Engineer: Which surface of the target, a ribonuclease P protein component from the Bacteroidota/Chlorobiota group, does this 92-residue minibinder cover?
Target sequence: MLRKLSLNKRERIKGSTSFEKIYSSGKKIISSDKRVRAVYKVEFPTATPFVKLGVAVSKKAGNACFRNRVKRLLRESFRLNKPELKVNLGLYILLSPYSFLDKERKYRLSYFSDSVIDVINKIYSGINVAQPGDQ
Starting binder: NESEENEALYREYQRRSQELQRLFESGAGISEEEFNRMSDAITALYEELQERGMLDFDFGDEEDEDDDEEDRREIERERREEERRRRHRRRQ

Co-folded model of the target and the binder:
């Protein structure tokens, strides 16, 4: 029986852009510690600013329970450093583990949090450089 | 054959990724050139595996399983603790 998913369509982005399209054509960034890979795409201008987050875990990484935990860790790591967008700009971000994950290990938020913050900072630095501003 | 080549490629990616992670976790000092060389090798393997369809990503789907609730609460607690630590650091 469907539960939470049947109430909300949280896993898919409808419209002209999907996570698969982002994955294939977006800009790639890897955290300095090589734990997290981000692929992102900027949409400009937009009527309102937005950030849409997706997560992806290889099916080879483990069973559904393990993969769902890793997805959850990535989402919660993103929430720790959810930055503010200051212009009419849309941002699609897809996060995935870049390091090999041992399915026998119980990963904690601390494993991913700094790596996710690192890639987010790198993404936002790239966006800020492309925008006119002080300096 | 192709299956054996794909598996060998995946194992090499695993090996190199684990080695680099161990170096980071141990605090071992490696030169910038050595780090870049190791990273470039891992990136090349990752891109090759991606081209071969070996990564087979599970995008954003969430299975509605019974044990998810305990996991969500545990991770949310960890996030709240980390938020408190970051707030404390900003004041110091």
């Amino acid at each position: 029986m469907l539960r939470k998913l049947s109430l909300n369509k949280r896993e898919r982005i409808k419209g002209s852009t999907s996570f698969e399209k982002i994955y294939s054509s977006g800009k790639k960034i890897i955290s300095s510690d090589k734990r997290v890979r981000a692929v992102y795409k900027v949409e400009f201008p937009t009527a309102t600013p937005f950030v849409k987050l997706g997560v992806a875990v290889s099916k080879k990484a483990g069973n559904a329970c393990f993969r769902n935990r890793v997805k959850r860790l990535l989402r919660e790591s993103f929430r720790l450093n959810k930055p503010e967008l200051k212009v009419n700009l849309g941002l699609y971000i897809l996060l995935s583990p870049y390091s090999f994950l041992d399915k026998e290990r119980k990963y904690r938020l601390s494993y991913f949090s700094d790596s996710v913050i690192d890639v987010i900072n790198k993404i936002y630095s790239g966006i800020n450089v492309a925008q006119p501003g002080d300096q | 054959n192709e299956s054996e080549e794909n598996e060998a490629l995946y194992r090499e990616y695993q090996r190199r990724s684990q080695e680099l992670q161990r170096l980071f976790e141990s605090g071992a000092g490696i030169s910038e050139e050595e780090f870049n060389r190791m990273s470039d090798a891992i990136t090349a393997l990752y891109e090759e595996l991606q081209e071969r369809g070996m990564l087979d990503f599970d995008f954003g789907d969430e299975e509605d399983e019974d044990d998810d609730e305990e996991d969500r609460r545990e991770i949310e607690r960890e996030r709240r603790e980390e938020e408190r630590r970051r707030r404390h650091r900003r004041r110091q």

Analyst: A broad one, rich in lysine and arginine. The binder's first two helices lie against target loops around Lys34 and Phe100, its short strand pairs with the target strand at Val55 to Val57, and its last helix meets the target helix bearing Arg69 and Arg72. All structures and binding outcomes here are computed, not measured.

Engineer: Is the Leu55Asn mutant better, worse or the same as the starting design?

Analyst: Worse, by prediction. Binder Leu55, in the loop before the strand, hydrogen-bonds through its backbone to target Ser58, while asparagine holds no steady contact. Since the backbone made the bond, the side chain may help position this loop.

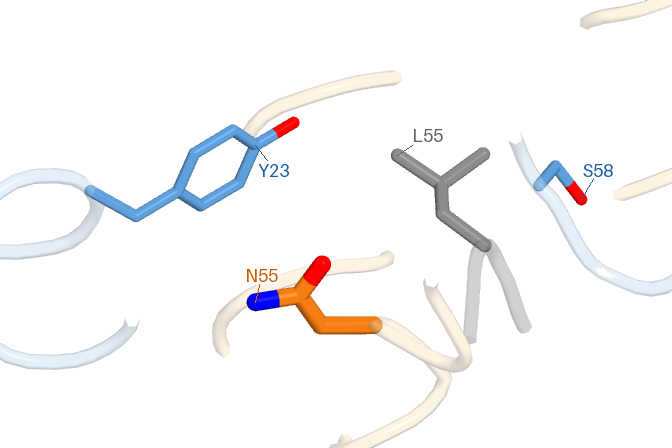
Leu55Asn near target Tyr23 and Ser58, with the old side chain gray, the new one orange and target residues blue. In every panel, a dashed line is a polar contact in that particular model; a bond that most other predictions lack is treated as absent in the text.

Engineer: Is the binder improved by Tyr13Trp + Phe59Pro?

Analyst: It appears not; predicted binding worsens. In the first helix, Trp13 gives up tyrosine's hydrogen bond to the target's Tyr98 backbone and rests on Ser99 and Phe100. In the strand, Pro59 trades packing against target Tyr23, Ala56 and Leu94 for contacts with Phe19 and Lys71. Proline generally suits strands poorly, but this mutant cannot separate the replacements.

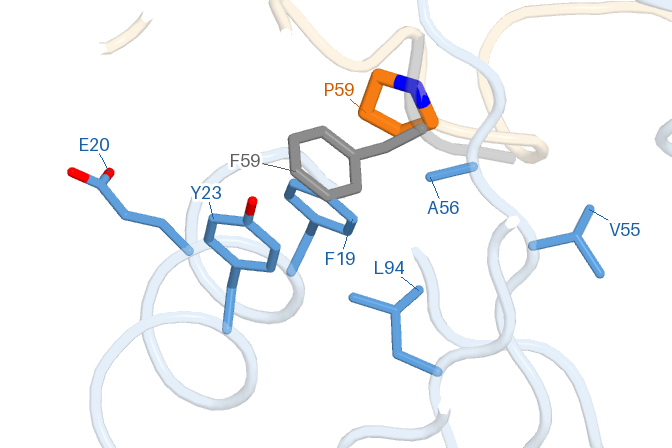
Phe59Pro with target Phe19, Tyr23, Ala56 and Leu94.

Engineer: Would Asp58Trp + Asp64Gln hurt binding?

Analyst: Yes, it's predicted to hurt. Binder Asp58 forms salt bridges with target Arg67 and Lys71. Tryptophan loses them, its backbone pairs with target Val55 instead of Val57, and the binder shifts. Gln64, at a previously unengaged helical position, hydrogen-bonds to target Arg75. The lost charge pairing is a plausible cause, though not isolated.

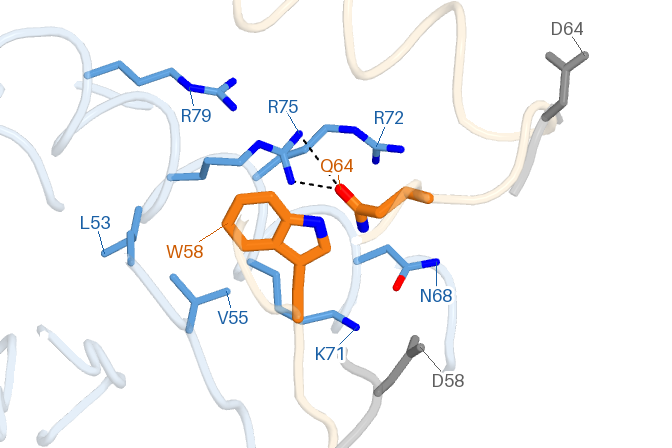
Asp58Trp + Asp64Gln near target Val55, Lys71 and Arg75, with the old binder laid onto the new pose.

Engineer: How does Gln18Met compare with the incumbent, still the starting design?

Analyst: About the same, in the prediction. Both side chains lean from the first helix onto target Phe100, so glutamine's amide seems dispensable. Gln18 stays.

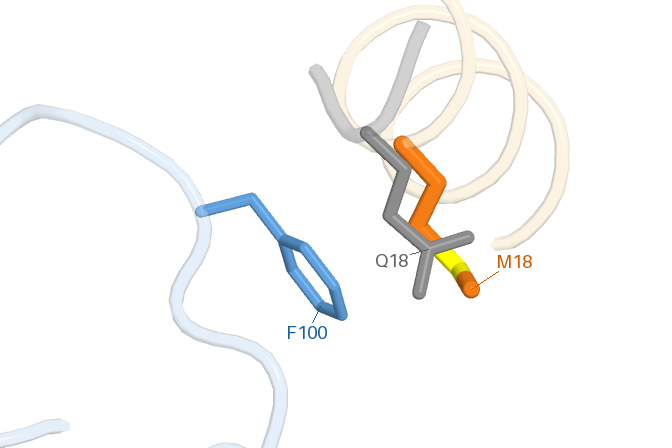
Gln18Met beside target Phe100, with the old binder laid onto the new pose.

Engineer: Does Phe57Val improve the binder?

Analyst: Apparently not; modelled binding weakens. From the binder's strand, Phe57 spreads across target Tyr23, Ala56, Val57, Ser58 and Ser96. Valine reaches only Ala56 and the pose moves, suggesting it is too short for this patch.

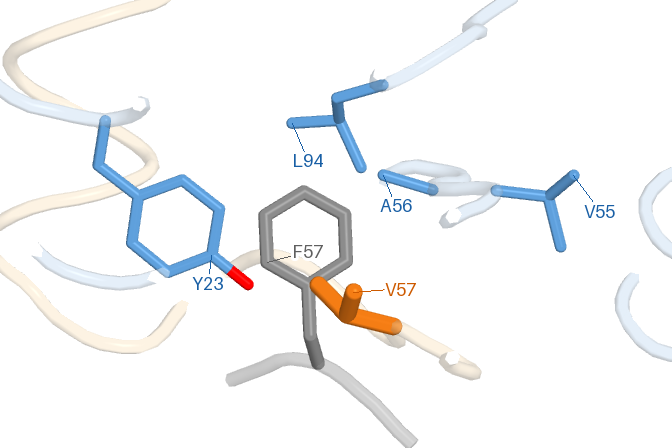
Phe57Val near target Tyr23 and Ala56, with the old binder laid onto the new pose.

Engineer: Would Glu47Gln + Ile75Thr harm the binder's grip?

Analyst: Yes, that is the prediction. Neutralizing Glu47 in the second helix removes salt bridges to target Lys28 and Arg37. In the last helix, the smaller Thr75 still touches target Arg72 and Leu73 but loses Arg69 and Glu76. Either loss could matter.

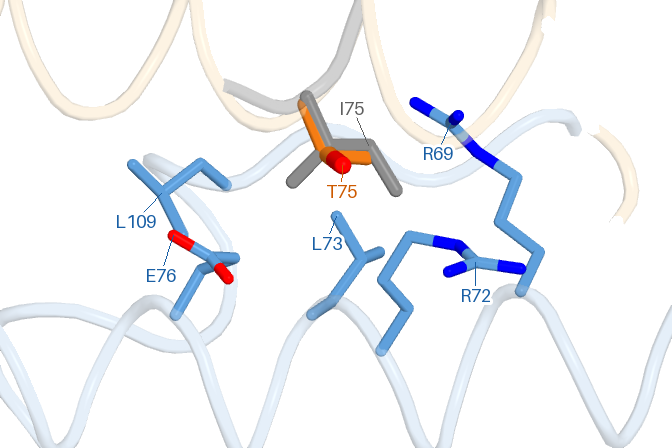
Ile75Thr with target Arg69, Arg72, Leu73 and Glu76.

Engineer: Is Asp58Tyr better, worse or the same?

Analyst: Far worse, as computed. No reliable bound arrangement emerges. A bulky neutral ring cannot balance target Arg67 and Lys71 as aspartate does, which may be why.

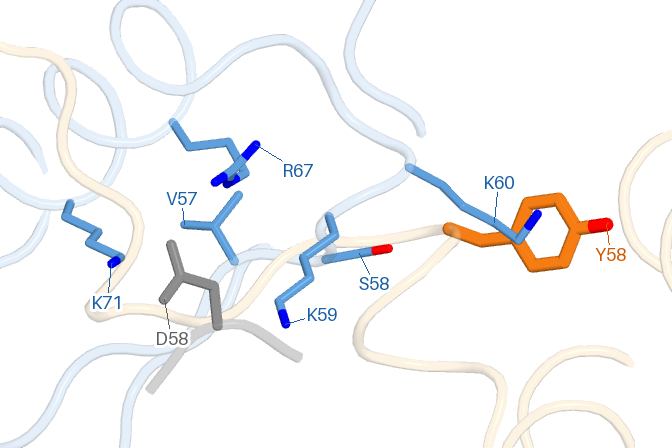
Asp58Tyr laid onto the earlier pose, near target Arg67 and Lys71.

Engineer: Is the binder improved by Phe59Val?

Analyst: It appears not; predicted binding hardly changes. Valine leaves target Tyr23, Ala56 and Leu94 for Gly15 and Phe19. This strand position seems to tolerate a smaller hydrophobic residue, but the incumbent keeps Phe59.

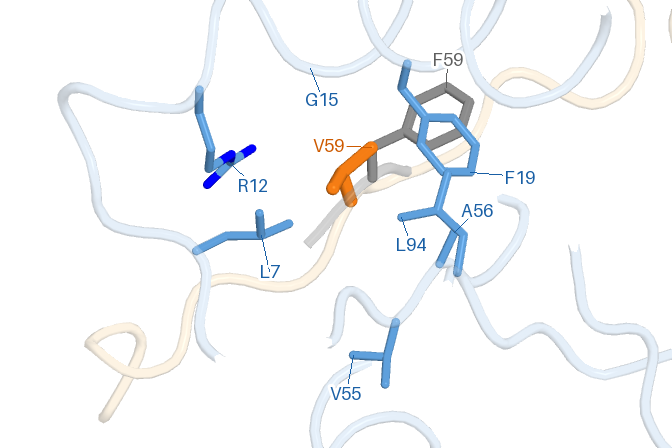
Phe59Val with target Gly15, Phe19, Ala56 and Leu94.

Engineer: Would Asp58Leu hurt?

Analyst: Yes, it's predicted to hurt badly, leaving the binder's placement uncertain. Leucine is much closer to aspartate in size, which points to lost charge, more than bulk, as the trouble beside target Arg67 and Lys71.

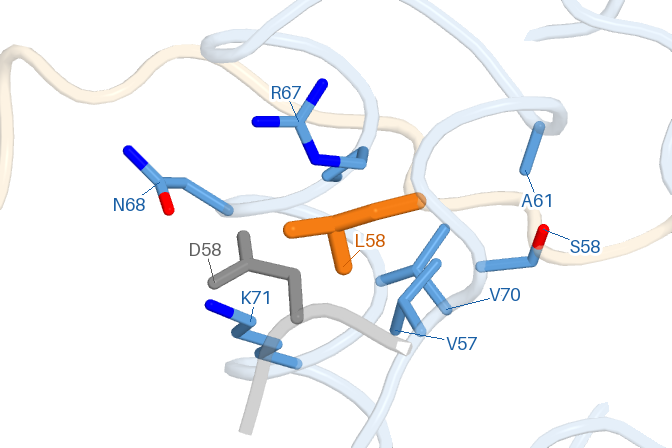
Asp58Leu laid onto the earlier pose, near target Arg67 and Lys71.

Engineer: Where does Phe57Asn stand against the incumbent?

Analyst: It's predicted to be worse. Like valine, asparagine retains only target Ala56 from phenylalanine's broad footprint. A short polar group probably cannot cover the surface out to Tyr23.

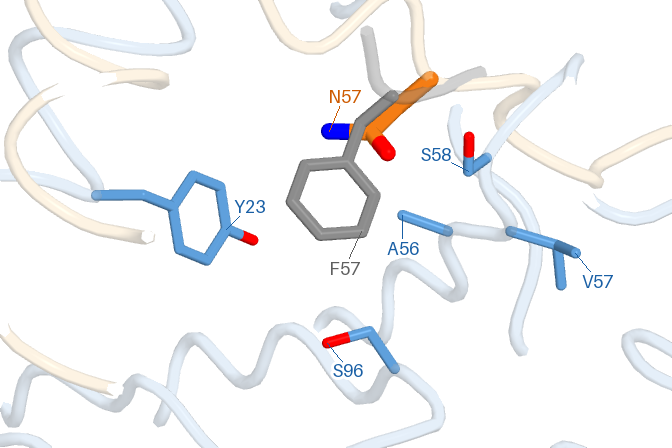
Phe57Asn with target Tyr23, Ala56, Val57, Ser58 and Ser96.

Engineer: Does Asp58Arg + Glu62Phe improve things?

Analyst: It appears not; predicted binding falls sharply, with no dependable pose. Arg58 would bring positive charge toward target Arg67 and Lys71, and Phe62 removes an acid just past the strand that grazed target Asn68 and Arg75. Repulsion is plausible, but their separate effects are unknown.

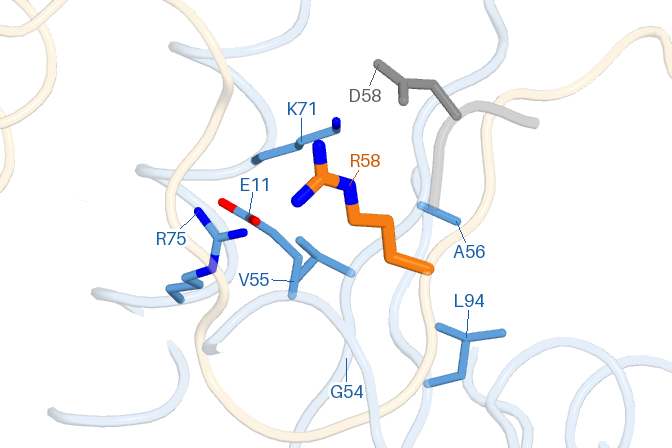
Asp58Arg laid onto the earlier pose, near target Lys71 and Arg75.

Engineer: Would Leu55Asn + Ile75Gln weaken binding?

Analyst: Yes, greatly, by prediction, and the complex is too uncertain to read contacts from. Asn55 alone was already unfavorable. The steeper drop suggests an added cost from putting polar glutamine where Ile75 nestled against target Leu73 and the stems of Arg69 and Arg72.

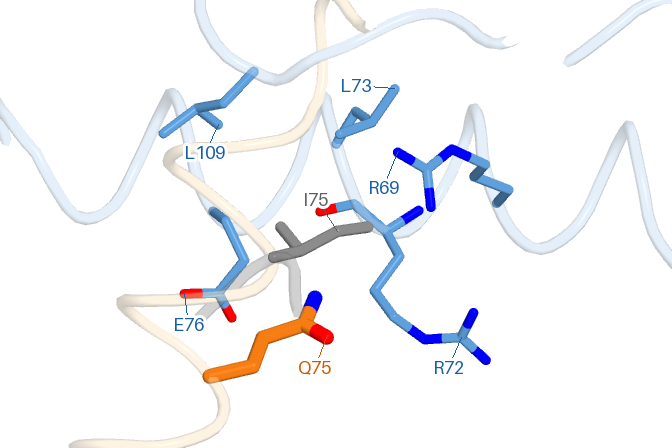
Ile75Gln laid onto the earlier pose, near target Arg69, Arg72 and Leu73.

Engineer: Is Glu78Lys better, worse or the same?

Analyst: Far worse in the prediction, with no convincing complex. From the last helix, Glu78 forms a salt bridge with target Arg108 and a hydrogen bond to the Leu109 backbone. Reversing its charge likely turns attraction into repulsion.

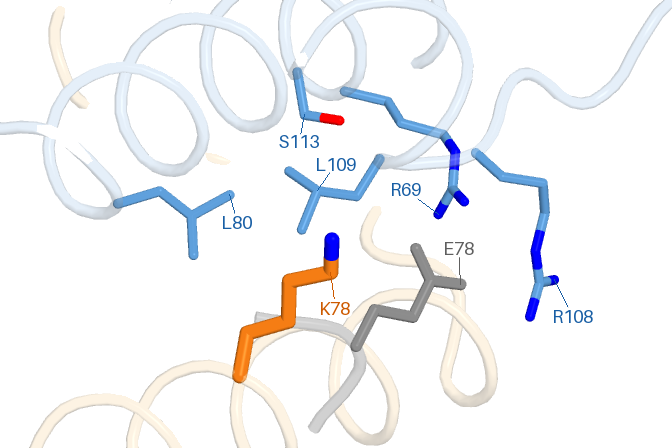
Glu78Lys laid onto the earlier pose, near target Arg108 and Leu109.

Engineer: Is the binder improved by Tyr10Asp?

Analyst: Apparently not; computed binding is much poorer, and no pose is trustworthy. Tyr10, in the first helix, lies against target Lys60. An acid might seem a good partner for lysine, but the ring's packing may matter more, or aspartate may unsettle the helix.

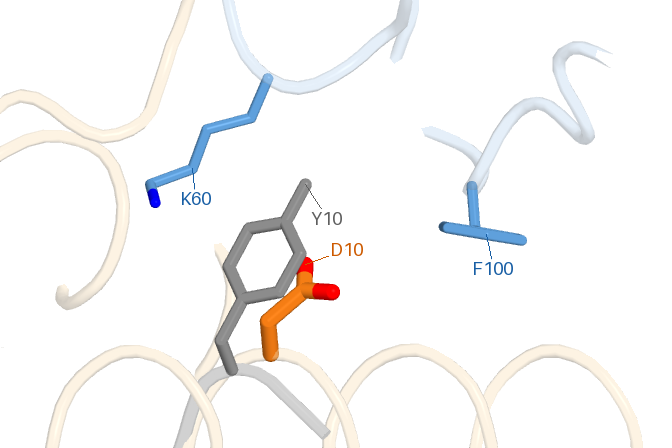
Tyr10Asp laid onto the earlier pose, near target Lys60 and Phe100.

Engineer: Would Phe57Met + Asp58Glu hurt?

Analyst: No, it's predicted to help, and this mutant becomes the incumbent. Met57 still covers target Tyr23, Ala56, Val57 and Ser58, dropping only Ser96. Glu58 keeps the backbone pairing with target Val57 and the salt bridges to Arg67 and Lys71. Binder Met54 also gains a backbone hydrogen bond to target Lys60. Flexible side chains of similar chemistry may fit better, but neither replacement can take the credit alone.

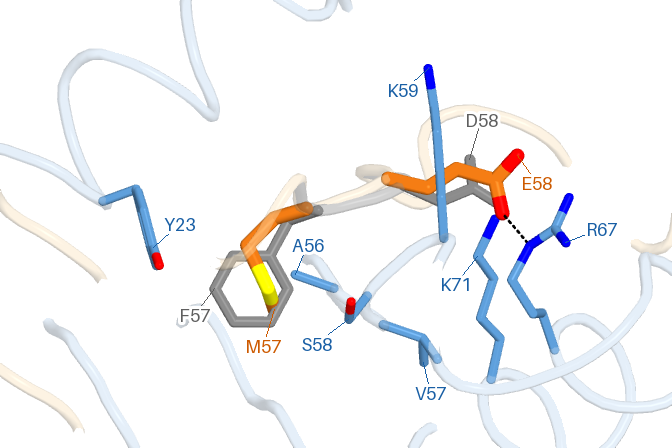
Phe57Met + Asp58Glu with target Tyr23, Val57, Arg67 and Lys71.

Engineer: How does Phe24Lys compare with that new incumbent?

Analyst: About the same, as modelled. Phe24, in the first helix, rests on target Asp33 and Arg35, whereas lysine only brushes Asp33. That packing seems to contribute little, and Phe24 stays.

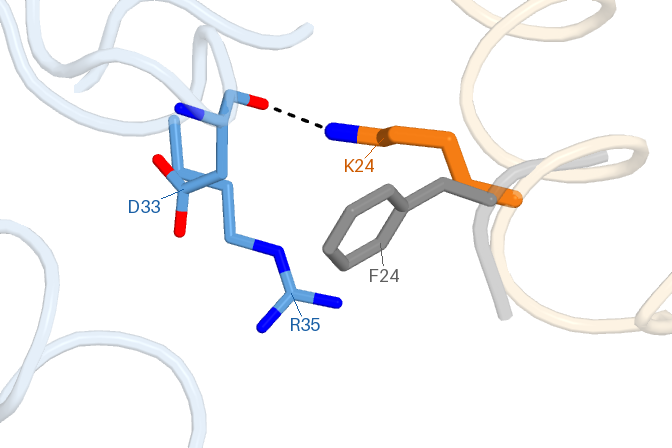
Phe24Lys beside target Asp33 and Arg35.

Engineer: Is the binder improved by Tyr13Trp alone?

Analyst: It appears so; predicted binding strengthens, and Trp13 joins Met57 and Glu58 in the incumbent. Tyrosine touched target Phe100 and hydrogen-bonded to the Tyr98 backbone. Tryptophan loses that bond but covers Ser99 and Phe100, perhaps a better use of this loop. Farther off, binder Glu65 gains a salt bridge to target Arg75. This casts suspicion on Pro59 in the earlier pairing, although the background differed.

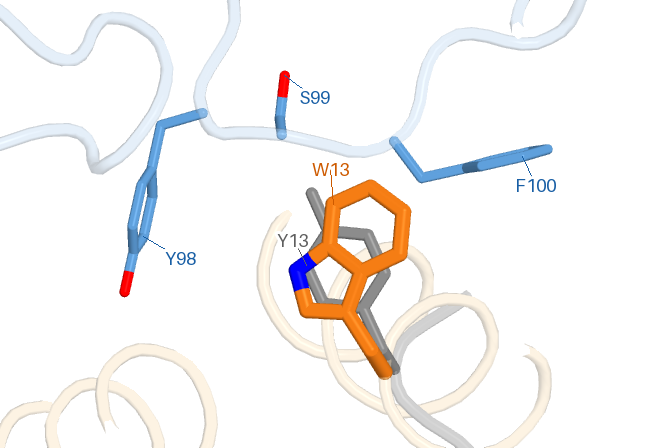
Tyr13Trp with target Tyr98, Ser99 and Phe100.

Engineer: Would Thr43Ser hurt?

Analyst: Yes, it's expected to. In the second helix, serine keeps a side-chain hydrogen bond to target Tyr98 but loses the backbone one, and binder Gln21 lets go of target Asp33 and Arg35. Threonine's methyl group may help seat these helices.

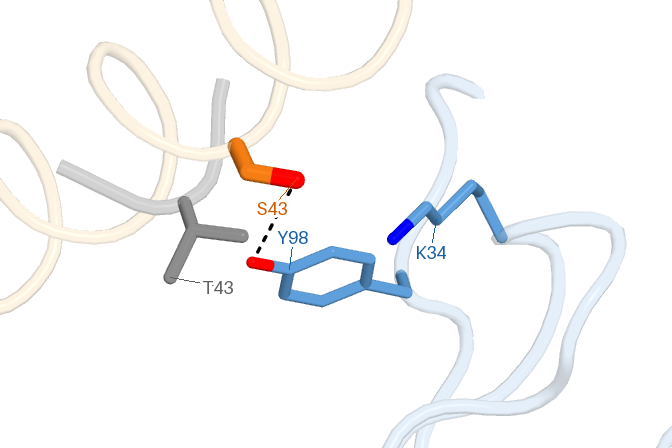
Thr43Ser near target Lys34 and Tyr98.

Engineer: Is Gln14Phe better, worse or the same?

Analyst: Far worse, by prediction. Both residues contact target Phe100 from the first helix, but binder Ser17 now loses its hold on Phe100, and Leu20 its contact with target Lys34. The ring may crowd the loop, though these changes hardly explain so large a drop.

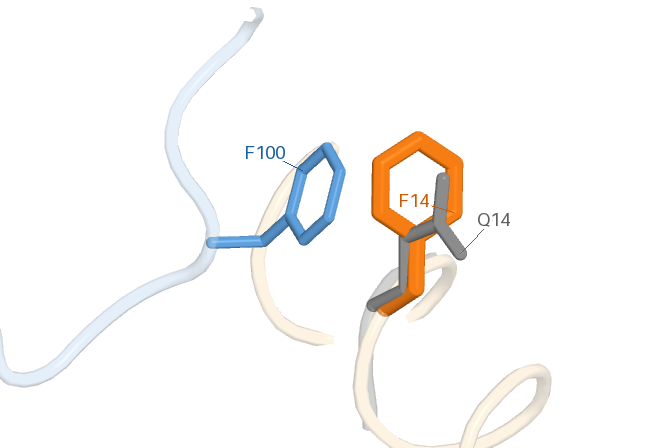
Gln14Phe beside target Phe100.

Engineer: Which design comes out best overall?

Analyst: The one carrying Tyr13Trp + Phe57Met + Asp58Glu, predicted to bind far better than the start, with a confidently modelled interface.
Final binder: NESEENEALYREWQRRSQELQRLFESGAGISEEEFNRMSDAITALYEELQERGMLDMEFGDEEDEDDDEEDRREIERERREEERRRRHRRRQ

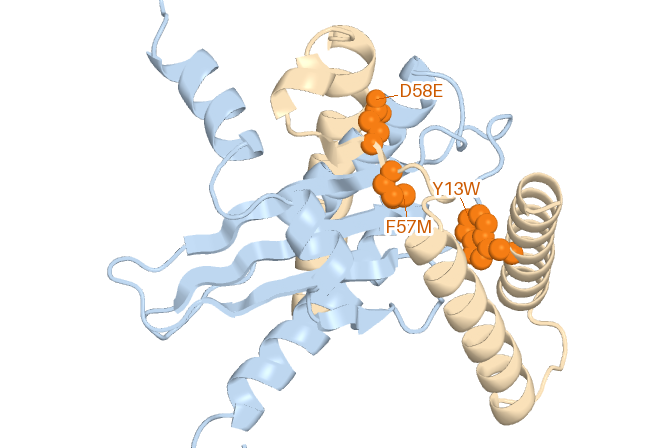
The final complex, with the target pale blue, the binder pale orange and side chains that differ from the start as orange spheres.

Engineer: So what does this target want from a binder?

Analyst: The predictions favor acids facing its basic clusters, especially at binder position 58, against target Arg67 and Lys71, and at 78, against Arg108. They favor a long or broad hydrophobic side chain at 57, reaching target Tyr23, tryptophan at 13 against Ser99 and Phe100, and keeping Tyr10, Gln14, Thr43 and Leu55. Binder Glu47 and Ile75 also look worth keeping, though neither was replaced alone. Positions 18, 24 and 59 tolerate some change.

They disfavor neutral or positive residues at 58, lysine at 78, short side chains at 57 and probably proline in the strand. Simple matching is not enough either: aspartate at 10 beside target Lys60 and phenylalanine at 14 beside target Phe100 are both predicted to be very costly.